The target is a DUF721 domain-containing protein from a Flavobacteriales bacterium.

Target sequence: MRKKDNMRNVGELIKKVLDKHKLSDKLIEYDAIDIWKEIIGKQLSIYISDVKIYKNKLYIKTNSSSLRNELSYKKTDLISQINTKVGKNLISDIIFN

Starting nanobody (VHH) binder, numbered sequentially rather than by an antibody scheme: EVQLVESGGGVVQPGRSLRLSCAASGFSLSNYGMHWVRQAPGKGLEWIGHISYRGRTYYNPSLKSLVTISRDDSTNTLYLQMNSLRAEDTAIYYCARVEFPYYGEFFVYWGKGTLVTVSS

Co-folded model of the target and the binder:
């Protein structure tokens, strides 16, 4: 199937181009933090005291052990959603403090 | 079904401007980062730029002053405005939705492309 084959080749080339151009703009990190807040929602955000991005990792500070456990279980899906929405492979991991 | 259809290509004279369209269906552009890329004859793909889900744009530095990406959420259409076209801008232009799962896999949805030929 032509579309599937093209998808893999194009994605690899896009990744190579994005890596080469070093699009490490603070503005895209702000977008990623905003996406995090949208996914979590207003009600759960009151349990999150800090959100930062540092060295391509999203750091989340929360006083709720049950929220921390639930979000840790969904870590891969959350990373995928954030990166897909910003359009860059920005977040490599989510760290809960 | 996710579909992307590029249009607006054709033959243009050097120095002119051209706006390309990318009609999206099966998803909302306001929920995804979208890219424009191009492939000149006999060359690999070149990244032009992308627009985040919130509409913030990022460009290949070599093209920054020559291109503008925009989006109309009411028609679910992505645009690429190209100015001061030169012969080296001759290429097939593609819009793309790129998904970035955690480590390993990524998927790209892209259309058939639209050909731009810059010739006098």
């Amino acid at each position: 199937m032509r579309k599937k084959d093209n998808m893999r080749n194009v994605g690899e080339l896009i990744k190579k181009v994005l890596d080469k151009h070093k699009l490490s703009d603070k503005l895209i990190e702000y977008d990623a933090i905003d996406i995090w807040k949208e996914i979590i929602g207003k009600q759960l955000s009151i349990y999150i005291s800090d959100v930062k991005i540092y060295k391509n990792k999203l750091y989340i500070k929360t006083n709720s052990s049950s929220l921390r456990n639930e979000l840790s279980y969904k870590k891969t899906d959350l990373i995928s959603q954030i990166n897909t929405k910003v359009g860059k492979n920005l977040i490599s991991d989510i760290i809960f403090n | 079904e996710v579909q992307l259809v590029e249009s607006g290509g054709g033959v243009v004279q050097p120095g002119r401007s051209l706006r390309l369209s990318c009609a999206a269906s099966g998803f909302s552009l306001s929920n995804y980062g979208m890219h424009w890329v191009r492939q000149a004859p006999g060359k690999g793909l070149e990244w032009i730029g992308h627009i985040s889900y919130r509409g913030r744009t990022y460009y290949n530095p070599s093209l920054k002053s020559l291109v503008t990406i925009s989006r109309d959420d009411s028609t679910n259409t992505l645009y690429l405005q190209m100015n001061s076209l030169r012969a080296e801008d001759t290429a097939i232009y593609y819009c793309a939705r790129v998904e970035f799962p955690y480590y390993g896999e990524f998927f790209v949805y892209w259309g058939k492309g639209t050909l731009v030929t810059v010739s006098s």

All structures and binding outcomes here are computed predictions, and none has been measured.

## Design 1: S52L

The S52L mutant should bind the target about as well as the reference, meaning the best design so far, here the starting nanobody. In CDR2, Ser52 hydrogen-bonds to target Asp31, whereas leucine packs against target Asp31 and Val86. The added packing may offset the lost polar bond. Ser52 is retained.

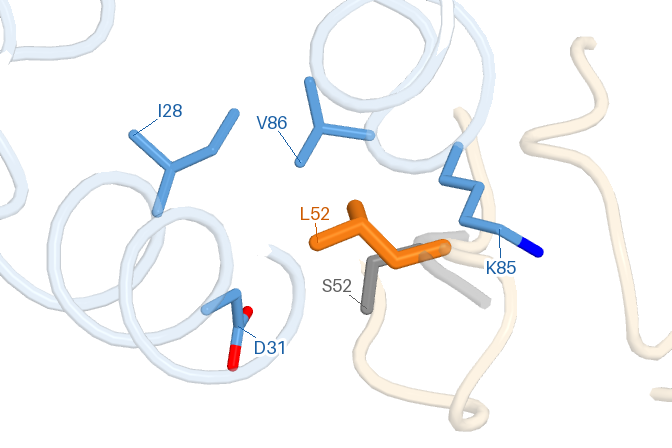
S52L beside target Ile28, Asp31, Lys85 and Val86, with the old side chain gray, the new one orange and target residues blue. Dashes in these pictures mark polar contacts in a single prediction; a bond that most other predictions lack is treated as absent in the text.

## Design 2: N31S

In silico, N31S should lower affinity for the target. Binder Asn31, in CDR1, hydrogen-bonds through its backbone to target Lys85, and the serine variant cannot be placed reliably on the target. Serine has the same backbone, so this contact does not explain the loss. Asn31 stays.

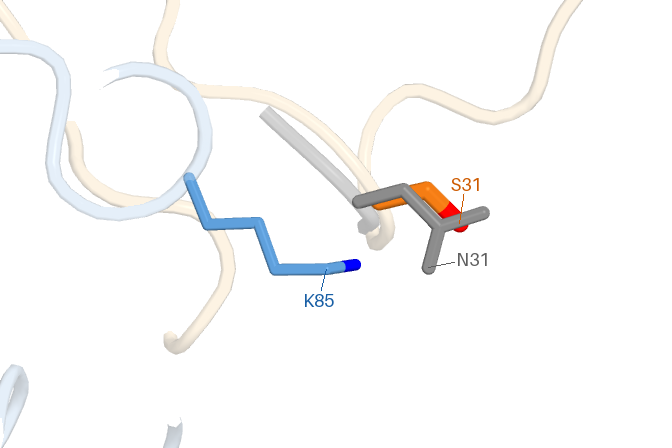
N31S next to target Lys85.

## Design 3: Y53Q

After Y53Q, the predicted affinity is lower. Tyr53 in CDR2 lies against target Ile35, Glu38 and Lys85, hydrogen-bonds to Glu38, and pairs its backbone with that of Lys85. The variant yields no dependable model of the complex. A flexible polar side chain of glutamine's length may sit poorly on this partly nonpolar surface, and the replacement is dropped.

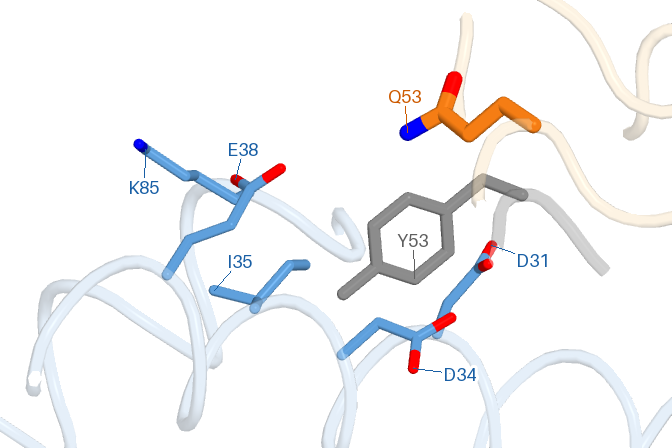
Y53Q among target Asp31, Asp34, Ile35, Glu38 and Lys85.

## Design 4: Y109F

The binder bearing Y109F is predicted to perform like the reference. Tyr109, at the end of CDR3, rests on target Met7, while phenylalanine makes no consistent target contact. Binder Tyr58 also loses its hydrogen bond to the backbone of target Ile28. Neither that bond nor the Tyr109 contact appears essential, and the reference is unchanged.

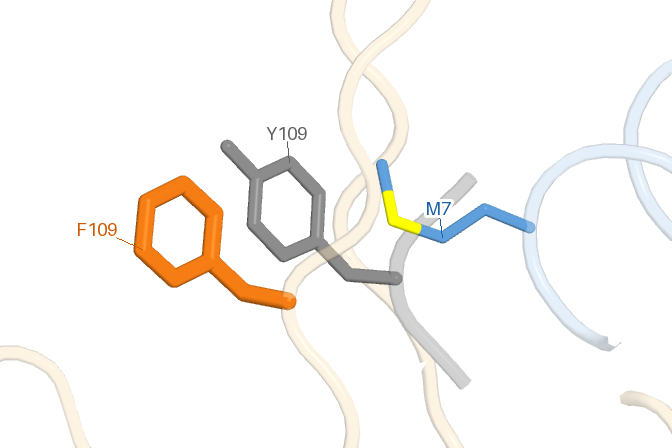
Y109F with target Met7.

## Design 5: Y102F

Introduced into the reference, Y102F produces no net change in predicted binding. Tyr102 in CDR3 contacts target Thr76 and Ile79, and phenylalanine keeps only the Thr76 contact. The tyrosine hydroxyl therefore seems to contribute little along this target helix. The replacement is not carried forward.

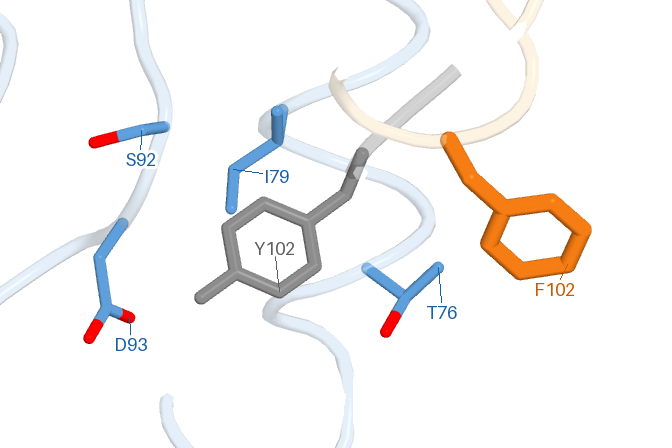
Y102F near target Thr76, Ile79, Ser92 and Asp93.

## Design 6: H35F

The computed binding outlook for H35F is likely negative. Binder His35, in CDR1, packs against target Leu18 and hydrogen-bonds to the backbone of target Gly87. With phenylalanine, the binding geometry becomes uncertain. Its larger ring cannot make that hydrogen bond and may leave a backbone polar group without a partner. His35 is kept.

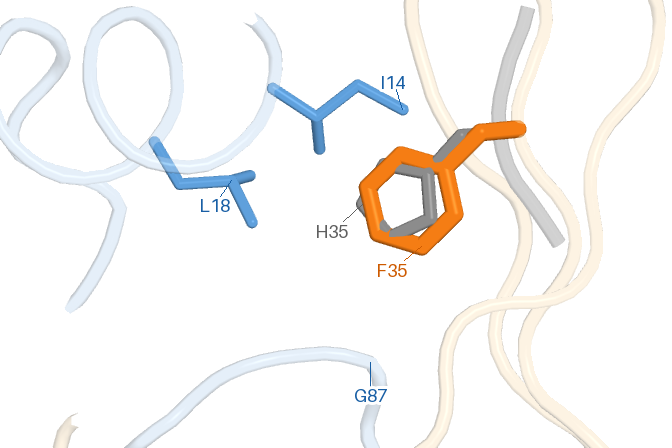
H35F with target Ile14, Leu18 and Gly87.

## Design 7: Y102Q

The Y102Q mutant is expected to bind much as the reference does. Where the CDR3 tyrosine lies on target Thr76 and Ile79, glutamine only grazes target Thr76 and Asn89. This suggests that the ring at position 102, like its hydroxyl, is dispensable. The starting nanobody remains the reference.

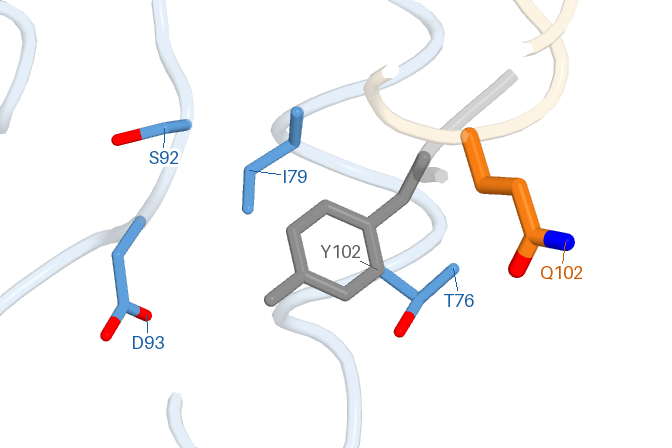
Y102Q alongside target Thr76, Ile79, Ser92 and Asp93.

## Design 8: F107I

In silico, F107I should raise affinity for the target. Phe107 in CDR3 has no persistent target contact, whereas isoleucine packs against target Arg2. Binder Tyr94 gains contact with target Met7, while binder Val108 leaves Met7 and binder Trp110 leaves target Asn6 and Val10. The smaller aliphatic side chain may fit the target's N-terminal region better, although the contact changes are mixed. This design becomes the reference.

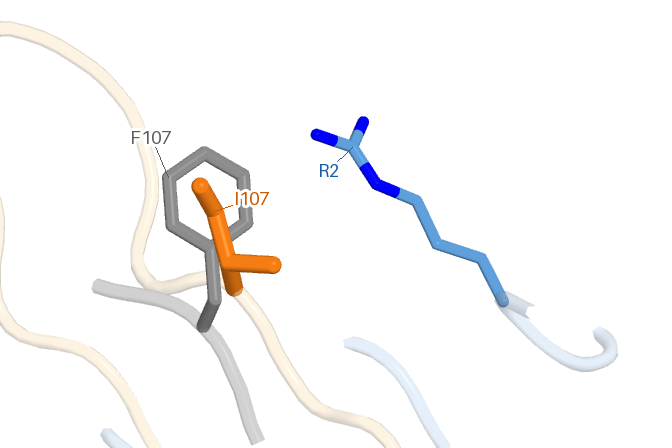
F107I beside target Arg2.

## Design 9: G33E

After G33E, the modelled affinity is far lower. Gly33 in CDR1 makes a main-chain hydrogen bond with the backbone of target Thr84, and the glutamate variant has no trustworthy bound arrangement. Backbone pairing requires a close approach, which probably leaves too little room for a long, charged side chain. Gly33 is retained.

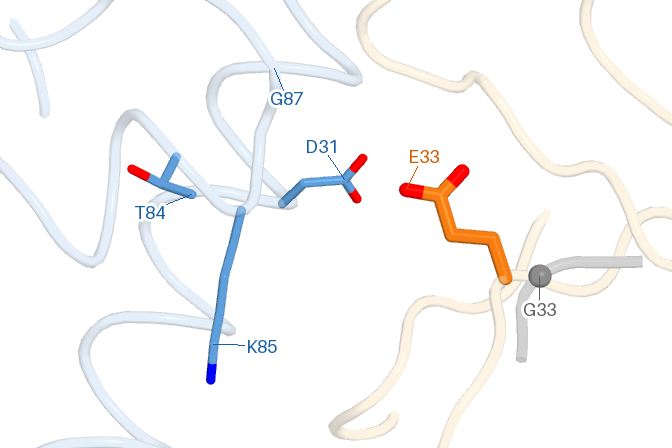
G33E among target Asp31, Thr84, Lys85 and Gly87.

## Design 10: N31D

The binder bearing N31D is expected to match the reference. The backbone hydrogen bond from binder Asn31 to target Lys85 gives way to a marginal contact with the same lysine. Since serine is unfavorable at this CDR1 position, aspartate may be tolerated for its asparagine-like shape or for its negative charge near the lysine. The reference keeps Asn31.

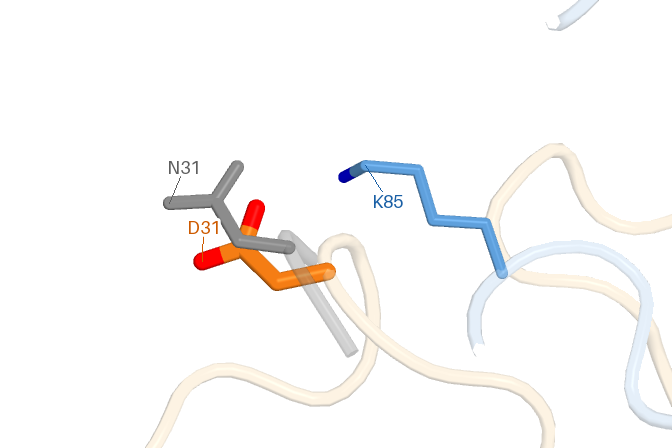
N31D next to target Lys85.

## Design 11: Y53E

Introduced into the reference, Y53E produces a large loss in predicted binding. Tyrosine covers target Ile35, Glu38 and Lys85 and hydrogen-bonds to Glu38, but no reliable complex emerges with glutamate. The residue resembles the unfavorable glutamine in size and adds a negative charge, so repulsion from target Glu38 plausibly deepens the penalty. The replacement is discarded.

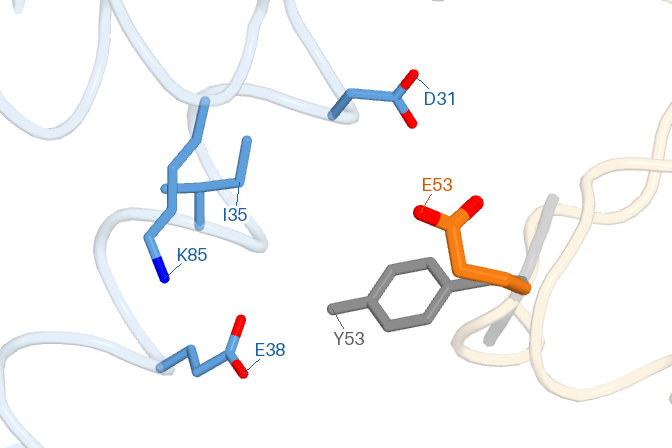
Y53E with target Asp31, Ile35, Glu38 and Lys85.

## Design 12: Y102V

For Y102V, the predicted effect on binding is likely negative. Valine preserves the packing against target Thr76 and Ile79, but the backbone hydrogen bond to target Ser80 in the current reference passes from binder residue 102 to Phe100. Binder Glu105 also comes close to the like-charged target Glu12. Because phenylalanine and glutamine are tolerated, albeit in the earlier reference, valine's branching next to the backbone may be reshaping CDR3. Tyr102 stays.

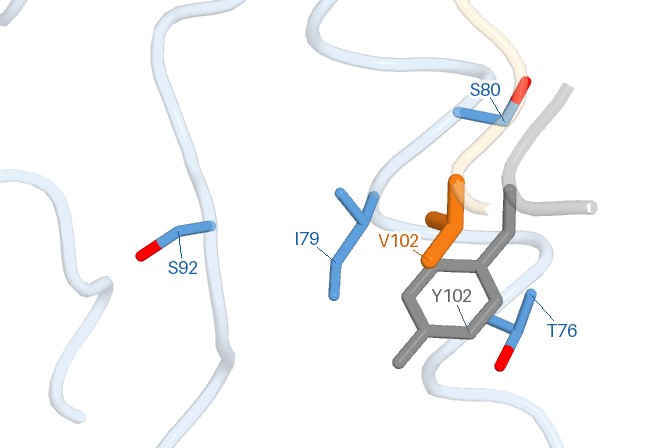
Y102V near target Thr76, Ile79, Ser80 and Ser92.

## Design 13: R54Y

The R54Y mutant is predicted to bind far less avidly than the reference. Arg54 in CDR2 lies against target Glu38 and forms a salt bridge with it, while the variant's placement is unresolved. A neutral aromatic ring cannot replace that charge pairing, which probably matters on so acidic a stretch of helix. Arg54 is kept.

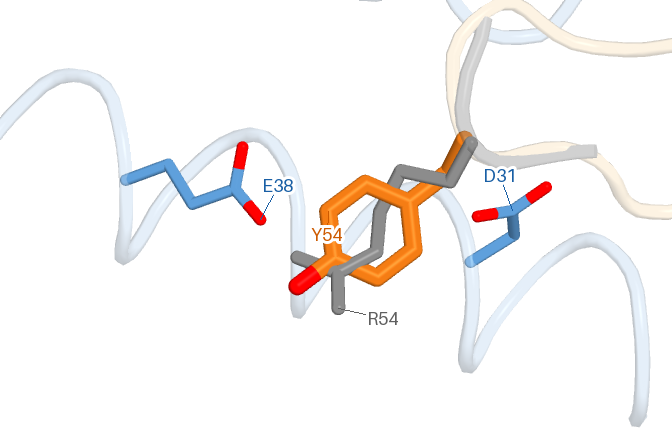
R54Y, laid onto the earlier design's pose, with target Asp31 and Glu38.

## Design 14: P101L

In silico, P101L should reduce affinity for the target. Pro101 in CDR3 only brushes target Ser80, and leucine makes similarly faint contact with target Ser80 and Asn89. Further along the loop, binder Tyr103 loses target Thr76 and binder Phe106 loses target Asn89. Proline's restricted backbone may hold these neighbors in position, and it is retained.

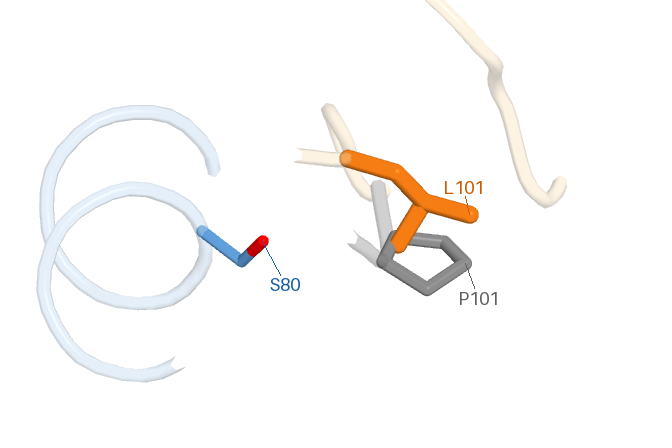
P101L beside target Ser80.

## Design 15: V108I

After V108I, the computed affinity is higher. In the reference, Val108 of CDR3 merely skims target Arg2 and Gly11, whereas isoleucine settles against target Met7. Binder Tyr94 gives up its contact with that methionine, and binder Arg54 gains packing against target Ile35. The extra carbon probably improves the fit to the nonpolar face of the N-terminal helix. This design, which also carries F107I, becomes the reference.

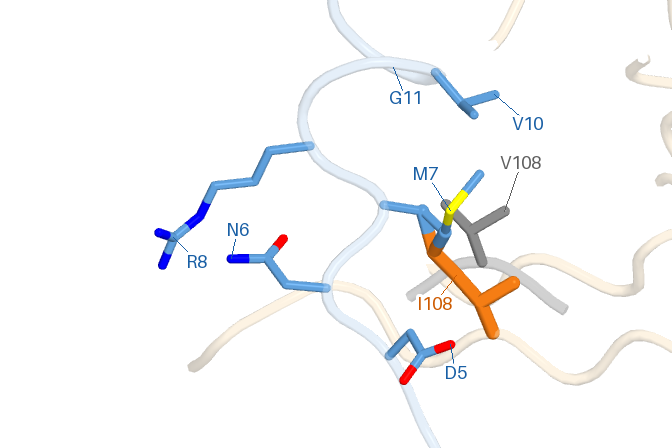
V108I with target residues including Asn6, Met7, Val10 and Gly11.

## Design 16: I108H

The binder bearing I108H is predicted to underperform the reference. Histidine keeps isoleucine's contact with target Met7, hydrogen-bonds to its backbone, and also reaches target Val10 and Gly11, while binder Arg54 loses target Ile35. The richer local contacts do not account for the result. One possibility is that stripping water from a polar ring on this hydrophobic surface costs more than the new bond returns. Ile108 stays.

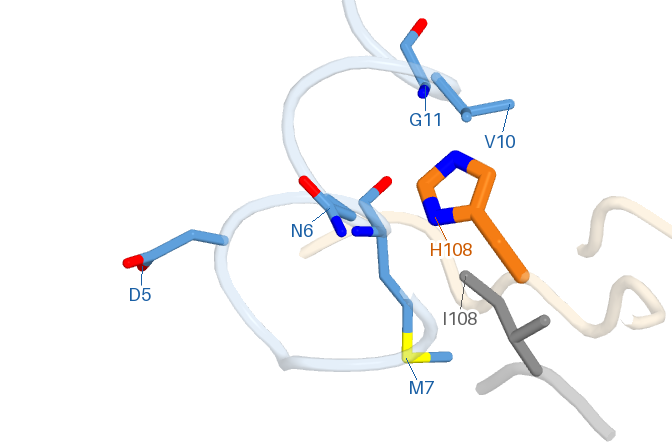
I108H among target Asp5, Asn6, Met7, Val10 and Gly11.

## Design 17: Y53S

Introduced into the reference, Y53S produces a gain in predicted binding. Serine gives up tyrosine's contacts with target Ile35 and Glu38 but keeps the backbone pairing and packing with target Lys85. Binder Tyr58 gains contact with target Asp31. Given the losses with glutamine and glutamate, a short neutral side chain may let CDR2 seat closely where longer, flexible polar ones interfere. The replacement is carried forward.

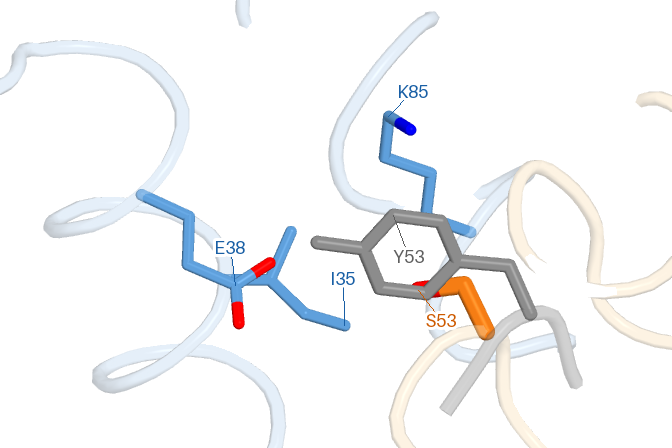
Y53S with target Ile35, Glu38 and Lys85.

## Final design

The best design overall is design 17, which combines Y53S, F107I and V108I and is predicted to bind far better than the starting nanobody.

Final sequence: EVQLVESGGGVVQPGRSLRLSCAASGFSLSNYGMHWVRQAPGKGLEWIGHISSRGRTYYNPSLKSLVTISRDDSTNTLYLQMNSLRAEDTAIYYCARVEFPYYGEFIIYWGKGTLVTVSS

Its interface is modelled with confidence. In this model, binder Ile108 rests on target Gly11 rather than Met7, and binder Ile107 has no stable target contact, so the exact partners of these side chains remain uncertain.

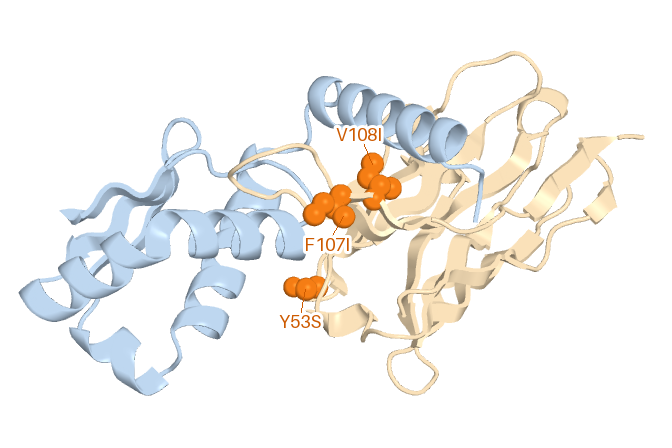
The whole final complex, with the target pale blue, the binder pale orange and the side chains that differ from the start as orange spheres.

## What the target favors in a binder

The predictions favor close hydrogen bonding to the target backbone from Thr84 to Gly87. The binder supplies it through Gly33, His35, His50 and the main chain of residue 53. Among the residues compared, this region prefers glycine at binder position 33, histidine at 35, a small serine at 53, and asparagine or aspartate at 31. Beside it, the acidic helix bearing target Asp34 and Glu38 favors the positive charge of binder Arg54.

Much of the remaining interface is packing. Binder framework residues Leu45, Trp47 and Trp110 cover the target's N-terminal region, and binder Phe100 spans target Leu18 and the segment from Asn83 to Asn89, although none of these positions is varied here. In CDR3, the predictions favor aliphatic isoleucines at 107 and 108 and proline at 101. Binder positions 52, 102 and 109 accept some replacements without benefit.

The largest predicted penalties, and so the first things to avoid, are glutamate at binder position 33 or 53 and tyrosine in place of Arg54. The predictions also disfavor serine at 31, phenylalanine at 35, glutamine at 53, leucine at 101, valine at 102 and histidine at 108.